# Nanobody design review: a winged helix-turn-helix target

The target is a winged helix-turn-helix domain-containing protein from Gammaproteobacteria, possibly just one domain of it: MNRKHLSNASANAQRKRLLEALKSLGAVNTLYARDRLNIMAPAPRVKELREQGHLIHTDRISITDQNGFLHRNVARYVLIQLAGEKTEK

The starting binder is a nanobody: QVQLVESGGGLVQAGGSLRLSCAASGSTFSKYTMGWYRQAPGKQRDFLAVITSDGSTRYADSVKGRFTISRDNAKNTAYLQMNSLKVEDTAVYYCAATLGRDPPEMYWGQGTQVTVSS

Predicted structure:
């Protein structure tokens, strides 16, 4: 058993899931990342995606969850531009 | 700081088309990456489309093929052409501007209502 190797493969898998969600939805907040993408700590993954050259905006939003609890200052990550992206018109 | 004003919203029948405008002032428009977002009641603000300062575009999967973002730097305006509108497209539509730095700073308009009736 080697949890360190599983963690590294998990981080790569997390970045792939996060990037695909960002491409499809345009934005992913921390609650969505945890609940739908199984990413408990999305901020390090976003930092890694930025290091790969993806242009990602972070803002803060308030979300009321399905249980009625308000979550303030929730990070939302907005994909502005993919690394190396040039889109033909 | 850039100021953004959306216009062109209204009531439209399903299957119809609508063109939104986002007029920018107070800064150099040509440097900004421009985006369109929407927010339906009770939902978070969703990404629709973005156009970079050099004209590259990206779309949410839900609107690809139906929506087209464009810009006219001479008029300091970004546009969203919306075709084949569906009832689920009903929302307040917002434009956004950013200089595209990491971390980017986002500026928002006040929104324009689009209502799609069946």
């Amino acid at each position: 058993m080697n949890r360190k190797h599983l963690s590294n493969a998990s981080a790569n898998a997390q970045r792939k899931r996060l990037l695909e969600a960002l491409k499809s939805l345009g934005a992913v907040n921390t609650l969505y990342a945890r609940d739908r993408l199984n990413i408990m700590a999305p901020a390090p993954r976003v930092k890694e995606l930025r290091e790969q050259g993806h242009l990602i905006h972070t803002d803060r939003i308030s979300i009321t969850d399905q249980n009625g609890f308000l979550h303030r200052n929730v990070a939302r990550y907005v994909l502005i531009q993919l690394a190396g992206e040039k889109t033909e018109k | 700081q850039v100021q953004l004003v959306e216009s062109g919203g209204g009531l439209v029948q399903a299957g119809g088309s609508l063109r939104l405008s986002c007029a920018a002032s107070g800064s150099t428009f040509s440097k900004y990456t421009m985006g369109w977002y929407r927010q339906a009641p009770g939902k978070q603000r969703d990404f629709l489309a973005v156009i970079t300062s050099d004209g590259s575009t990206r779309y949410a999967d839900s609107v690809k093929g139906r929506f087209t973002i464009s810009r006219d730097n001479a008029k300091n305006t970004a546009y969203l052409q919306m075709n084949s509108l569906k009832v689920e497209d009903t929302a307040v539509y917002y434009c956004a501007a950013t200089l595209g730095r990491d971390p980017p700073e986002m500026y928002w308009g006040q929104g324009t209502q689009v209502t799609v009736s069946s």

The site spans target helix residues Leu22 to Leu25 and Arg50, strands that include Leu55 to His57 and Val78 to Gln81, and loops that include the charged tail from Glu85 to Lys89. Residues are numbered sequentially along each chain, without an antibody numbering scheme.

Every structure and effect here is computed from a prediction of the interface, and none is measured. Each step modifies the incumbent, the best design so far. The starting nanobody, which the model cannot place reliably on the target, is the first incumbent.

## 1. R101Q

The modeled complex suggests that R101Q, in CDR3, leaves binding about where it is. Glutamine removes a positive charge while keeping a long polar side chain. Neither version docks convincingly, so there are no contacts to compare, and the incumbent stays.

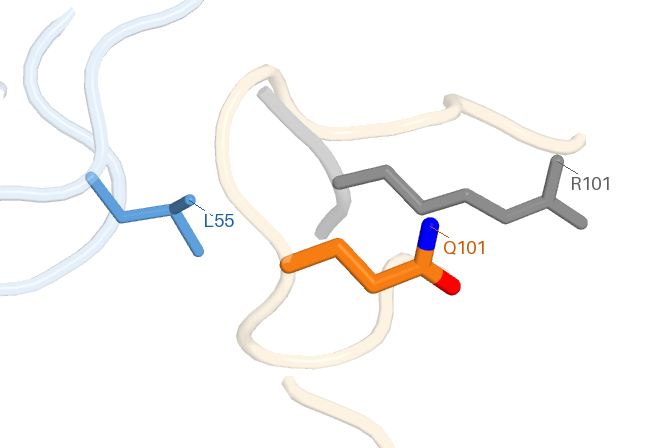
R101Q near target Leu55, with the old side chain gray, the new one orange and target residues blue, as in all the close-ups. Dashes in these pictures mark polar contacts in a single prediction; a bond that most other predictions lack is treated as absent in the text.

## 2. T57G, R58W and E105R

With T57G and R58W in CDR2 and E105R in CDR3, predicted affinity worsens. The changes remove one side chain, exchange a cation for a bulky aromatic and reverse a charge. The binder's placement remains uncertain, so contacts cannot explain the decline. All three are dropped.

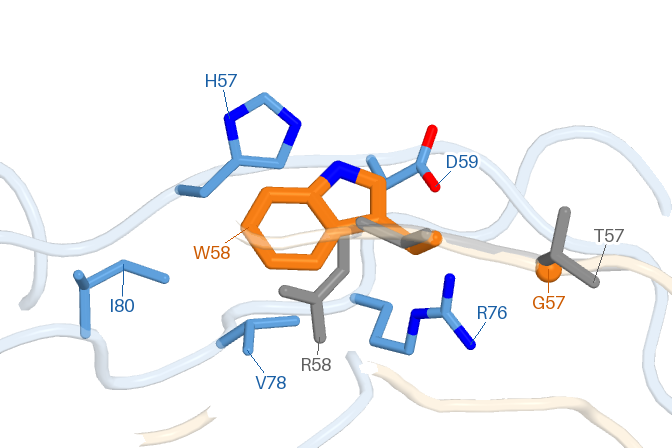
R58W and T57G with target His57, Asp59, Arg76, Val78 and Ile80, the old binder overlaid on the new pose.

## 3. D102E and M106T

Once D102E and M106T are made in CDR3, the binder is expected to grip more loosely than the incumbent. Position 102 stays acidic but grows longer, while 106 becomes shorter and more polar. No dependable pose shows which matters, and neither is kept.

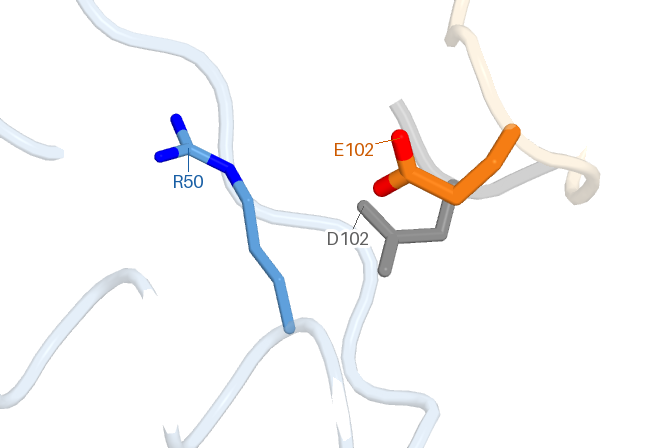
D102E near target Arg50, the old binder overlaid on the new pose.

## 4. G100Q and D102F

For G100Q and D102F, the computed verdict on binding is unfavorable. Both add bulk to CDR3, and replacing glycine also restricts the backbone. There is still no reliable complex to interpret, and the starting design remains the incumbent.

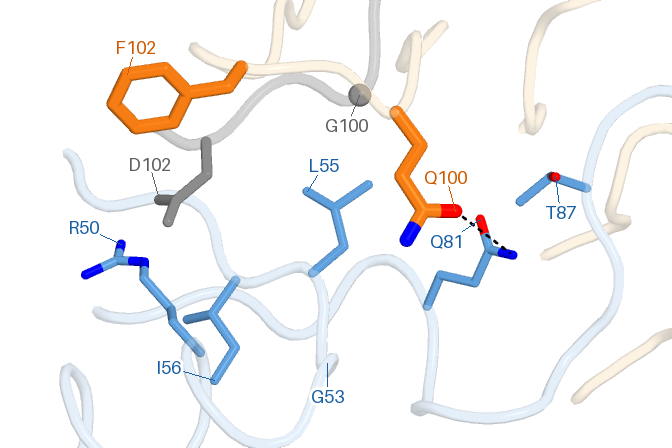
G100Q and D102F among target Arg50, Gly53, Leu55, Ile56, Gln81 and Thr87.

## 5. T98I and D102N

Next come T98I and D102N, both in CDR3. They help predicted binding, and a well-defined pose appears. Binder Ile98 rests against target Ile80. Binder Asn102 lies against target Arg50 and Leu55 and hydrogen-bonds to the backbone of His54.

Isoleucine offers a hydrophobic partner to a hydrophobic strand residue. Asparagine, unlike aspartate, can donate a side-chain hydrogen bond, which plausibly suits exposed backbone. The two contributions cannot be separated, and both changes enter the new incumbent.

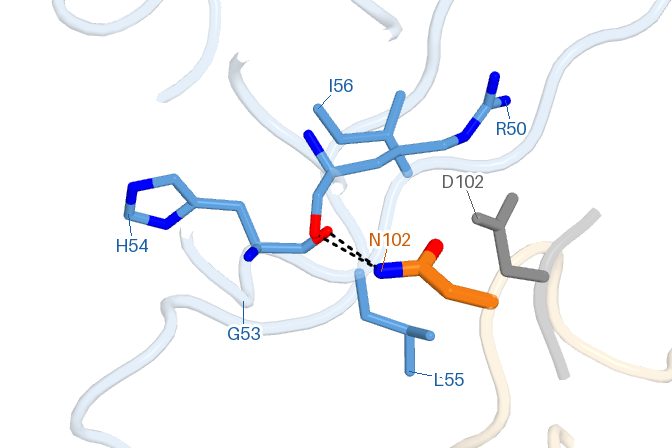
D102N with target Arg50, Gly53, His54, Leu55 and Ile56.

## 6. S53R, R58G and L99H

Following S53R and R58G in CDR2 and L99H in CDR3, the binder is predicted to bind far more weakly, and its pose becomes uncertain. In the incumbent, binder Arg58 leans on target Leu79, hydrogen-bonds to the backbone of Leu79 and Ile80, and forms a salt bridge with Glu85. Glycine offers no side chain for any of this.

Binder Ser53 only grazes the target tail and Leu99 has no consistent partner, so losing Arg58 is the likeliest cause, though it is not isolated. The incumbent stands.

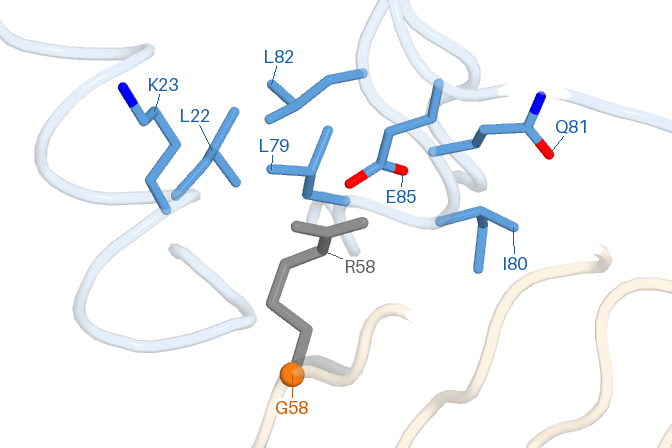
R58G overlaid on the incumbent's pose, with target Leu22, Lys23, Leu79 to Leu82 and Glu85.

## 7. T52R, R101M and N102F

Modeling suggests that T52R in CDR2, with R101M and N102F in CDR3, loosens binding greatly. The complex is no longer well defined. Binder Thr52 sits against target Gln81, where arginine may be too large, and phenylalanine cannot make the side-chain hydrogen bonds available to Asn102. Binder Arg101 merely brushes target Leu55, making it a weaker suspect. None of the changes is kept.

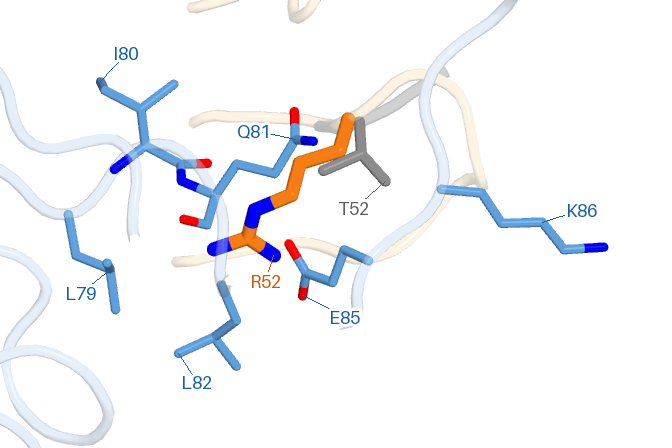
T52R overlaid on the incumbent's pose, with target Leu79 to Leu82, Glu85 and Lys86.

## 8. D54G

With D54G alone, in CDR2, predicted affinity improves greatly. Binder Asp54 has only a glancing contact with target Lys86, and Gly54 lightly touches Lys86, Thr87 and Glu88.

Such faint contacts do not account for so large a gain. Removing a negative charge near target Glu85 and Glu88 may help, as may glycine's freedom to bend the loop toward the tail. D54G joins the incumbent.

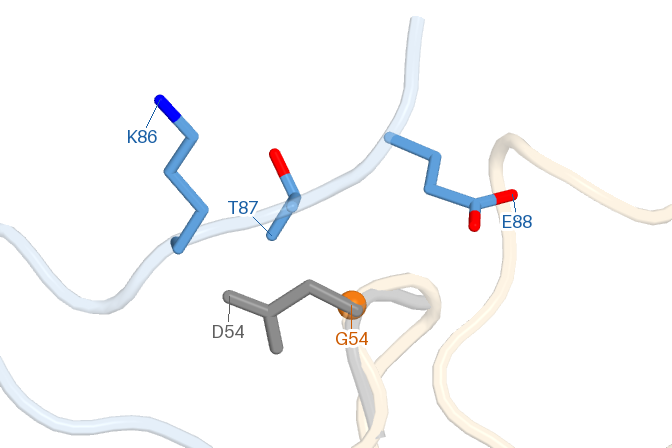
D54G beside target Lys86, Thr87 and Glu88.

## 9. S56I and M106A

Once S56I in CDR2 and M106A in CDR3 are made, the expected grip is much looser, with no trustworthy pose. Binder Ser56 touches and hydrogen-bonds to target Glu85, while binder Met106 lies against target His57. Isoleucine lacks the hydroxyl and alanine lacks the reach, so either could contribute. Both are discarded.

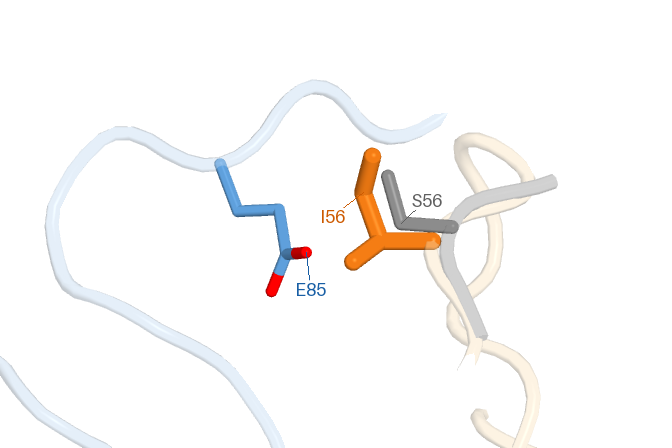
S56I overlaid on the incumbent's pose, beside target Glu85.

## 10. S56I and R101S

For S56I paired with R101S, the predicted verdict is strongly unfavorable, although the binder still docks. Its Ile56 touches target Glu85 without the serine's hydrogen bond, and its Ser101 skims target Leu55 as arginine does.

Backbone hydrogen bonds also disappear elsewhere: binder Arg58 to target Leu79, binder Asp61 to target Leu25, and binder Lys64 to target Ser24. This suggests that the binder shifts, perhaps because a branched hydrophobe fits poorly beside the glutamate. The incumbent is unchanged.

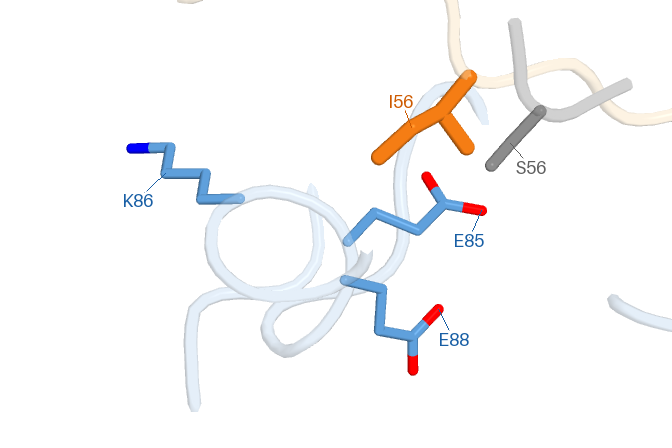
S56I with target Glu85, Lys86 and Glu88.

## 11. S56I, G100L and R101S

Consider S56I and R101S again, now with G100L. They hurt predicted binding badly and leave the pose unresolved. Binder Gly100 just reaches target Leu55, but leucine's extra hydrophobic surface does not rescue the pair. Since the other two changes already fare poorly, this says little about position 100. All are dropped.

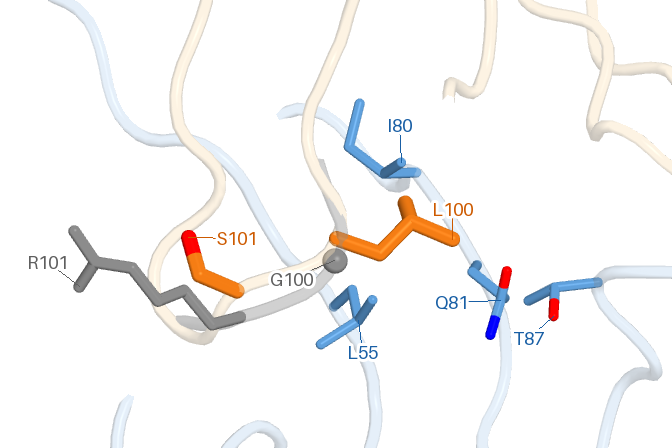
G100L and R101S with target Leu55, Ile80, Gln81 and Thr87.

## 12. T52V, S53G and T57A

Following T52V, S53G and T57A, all in CDR2, modeled binding is stronger. Valine keeps threonine's shape without its hydroxyl, and binder Val52 now meets target Glu85 as well as Gln81. Binder Gly53 gives up the serine's hydrogen bond to the backbone of target Glu88 and lightly follows the tail from Lys86 to Lys89. Binder position 57 has no stable contact either way.

Binder Gly54 gains a backbone-to-backbone hydrogen bond with target Lys86, while the one between binder Asp61 and target Leu25 is lost. A leaner loop may fit the tail better, though no single change can be credited. All three carry forward.

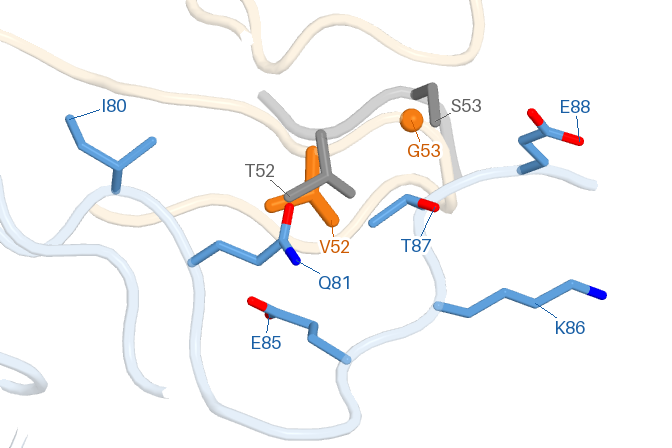
T52V and S53G with target Ile80, Gln81 and Glu85 to Glu88.

## 13. V52T and G100L

The model suggests that V52T with G100L makes binding much looser. The restored binder Thr52 only skims target Ile80 and Glu85, without valine's fit against Gln81. Binder Leu100 settles against target Leu55 and Thr87. Meanwhile, binder Gly54 loses its bond to target Lys86, and binder Ser56 loses contact with Glu85. Either change might disturb CDR2's hold on the tail, and neither is kept.

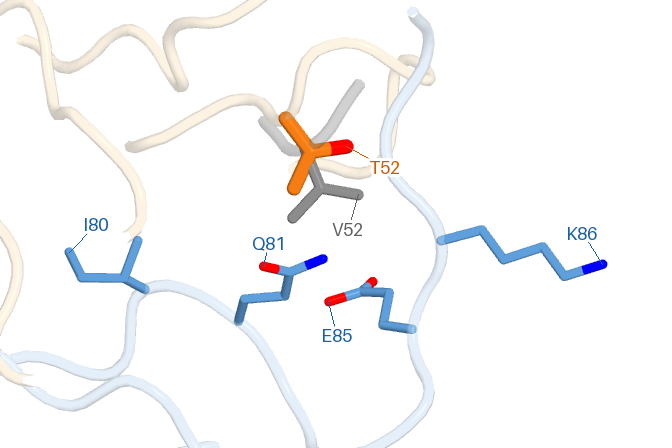
V52T with target Ile80, Gln81, Glu85 and Lys86.

## 14. G100L

With G100L on its own, predicted affinity falls sharply. Binder Leu100 again meets target Leu55 and Thr87, and binder Pro104 gains contact with target Ile80. Yet the same two CDR2 interactions vanish, those with target Lys86 and Glu85.

Leucine is therefore enough to cause these losses with Val52 intact. Its bulk probably displaces the tail from CDR2, costing more than the added packing returns. The incumbent keeps Gly100.

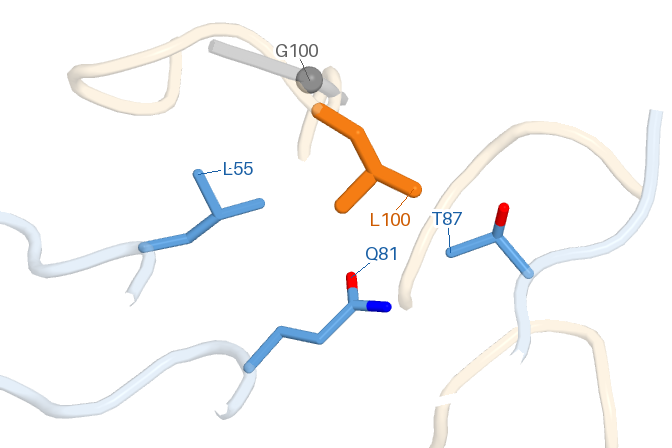
G100L with target Leu55, Gln81 and Thr87.

## 15. V52T and M106A

Once V52T and M106A are made, the binder is expected to hold far more loosely, and the model cannot settle on a pose. The changes alter separate contacts, binder Val52 with target Gln81 and Glu85, and binder Met106 with target His57. M106A also accompanies a lost pose in step 9, which implicates methionine's packing without isolating it. The incumbent stays.

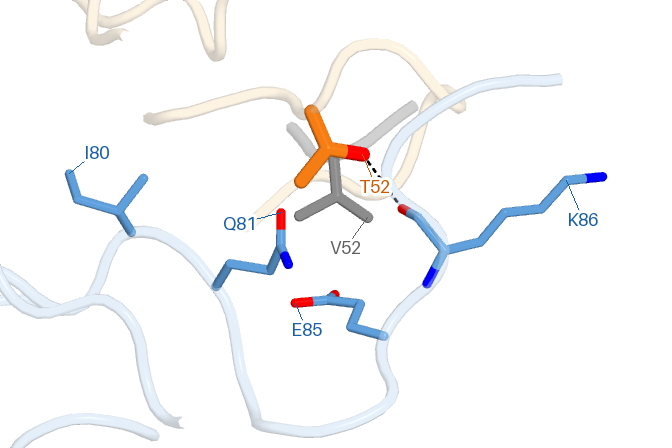
V52T shown against target Ile80, Gln81, Glu85 and Lys86.

## 16. S56I, G100L and R101S

For S56I, G100L and R101S on the current incumbent, the computed verdict is very unfavorable, again with uncertain docking. Binder Ser56 now touches target Glu85 without a hydrogen bond, so losing that bond cannot be the explanation here. G100L alone is already costly, and the revised CDR2 does not make the combination tolerable. It is set aside.

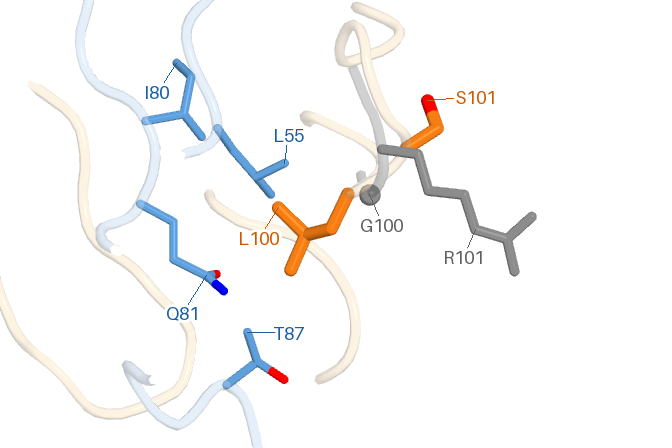
G100L and R101S near target Leu55, Ile80, Gln81 and Thr87.

## 17. T33V, S56R and N102D

Take T33V in CDR1, together with S56R and N102D. They do great harm to predicted binding, and no clear pose survives. Binder Thr33 rests on target Ile80, where valine seems a mild substitution. Arginine at binder position 56 complements target Glu85 in charge but may be too bulky.

Binder Asn102 hydrogen-bonds to target Arg50 and the backbone of His54 and Ile56. Aspartate could pair with the arginine, but its side chain cannot donate to backbone carbonyls. The cause remains unassigned, and none of the three is kept.

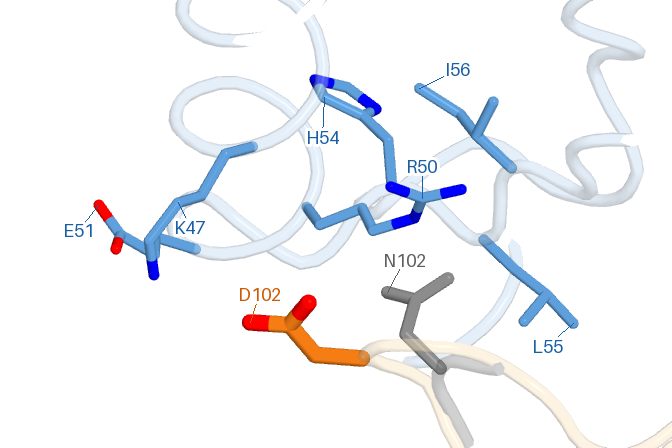
N102D with target Lys47, Arg50, Glu51, His54, Leu55 and Ile56.

## 18. K31D and V52T

Following K31D in CDR1 and V52T, predicted binding is much weaker. Binder Lys31 grazes target Glu88, whereas Asp31 has no lasting contact, possibly because like charges repel. Binder Thr52 retains target Gln81 and adds a hydrogen bond to the Lys86 backbone, but loses Glu85. The binder's Val50 also gains contact with target Ile80. These mixed shifts do not explain the size of the drop, and both changes are dropped.

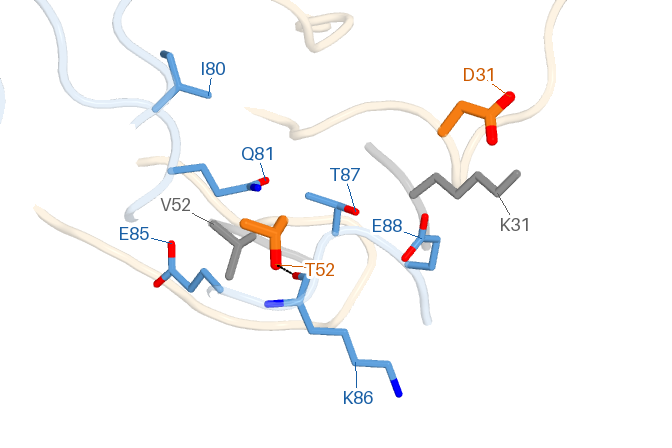
V52T and K31D with target Ile80, Gln81 and Glu85 to Glu88.

## The best design and what this target wants

The best design comes from step 12 and carries T52V, S53G, D54G, T57A, T98I and D102N. It has a confidently modeled interface and is predicted to bind far better than the start.

Its sequence is: QVQLVESGGGLVQAGGSLRLSCAASGSTFSKYTMGWYRQAPGKQRDFLAVIVGGGSARYADSVKGRFTISRDNAKNTAYLQMNSLKVEDTAVYYCAAILGRNPPEMYWGQGTQVTVSS

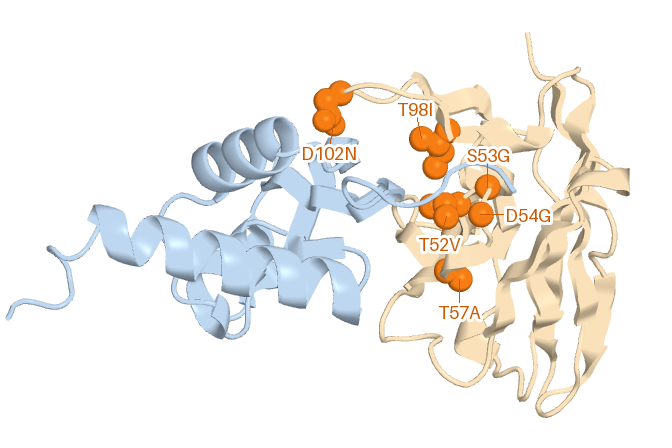
The whole final complex, with the target pale blue, the binder pale orange and side chains that differ from the start as orange spheres.

Along the target's strands, the predictions favor hydrophobic packing beside hydrogen bonds to backbone. Binder Ile98 and Thr33 cover target Ile80, binder Pro104 lies along Leu55 to His57, and binder Met106 meets His57. Binder position 102 appears to want a small neutral amide, and position 58 an arginine linking the target's Ile80 backbone to Glu85.

At the target's tail, the predictions favor a compact CDR2, with Val52, Gly53, Gly54 and Ser56, and room left by Gly100 in CDR3. Only D54G and G100L are tested singly there, so the other preferences are less certain.

The framework also contributes, though no step varies it. Binder Phe47 covers target Gly26, Ala27 and Val78, and binder Arg45 and Asp46 engage target Arg76. Binder Gln44 meets target Ile61 and Ser62, while binder Asp61 and Lys64 reach the helix at Leu25 and Ser24.

The predictions argue most directly against aspartate at binder position 54 and leucine at 100. More tentatively, they disfavor bulk at 52 and 56, shortening Met106, and replacing Arg58 or Asn102. They favor keeping CDR2 close to the tail over adding packing that disturbs it.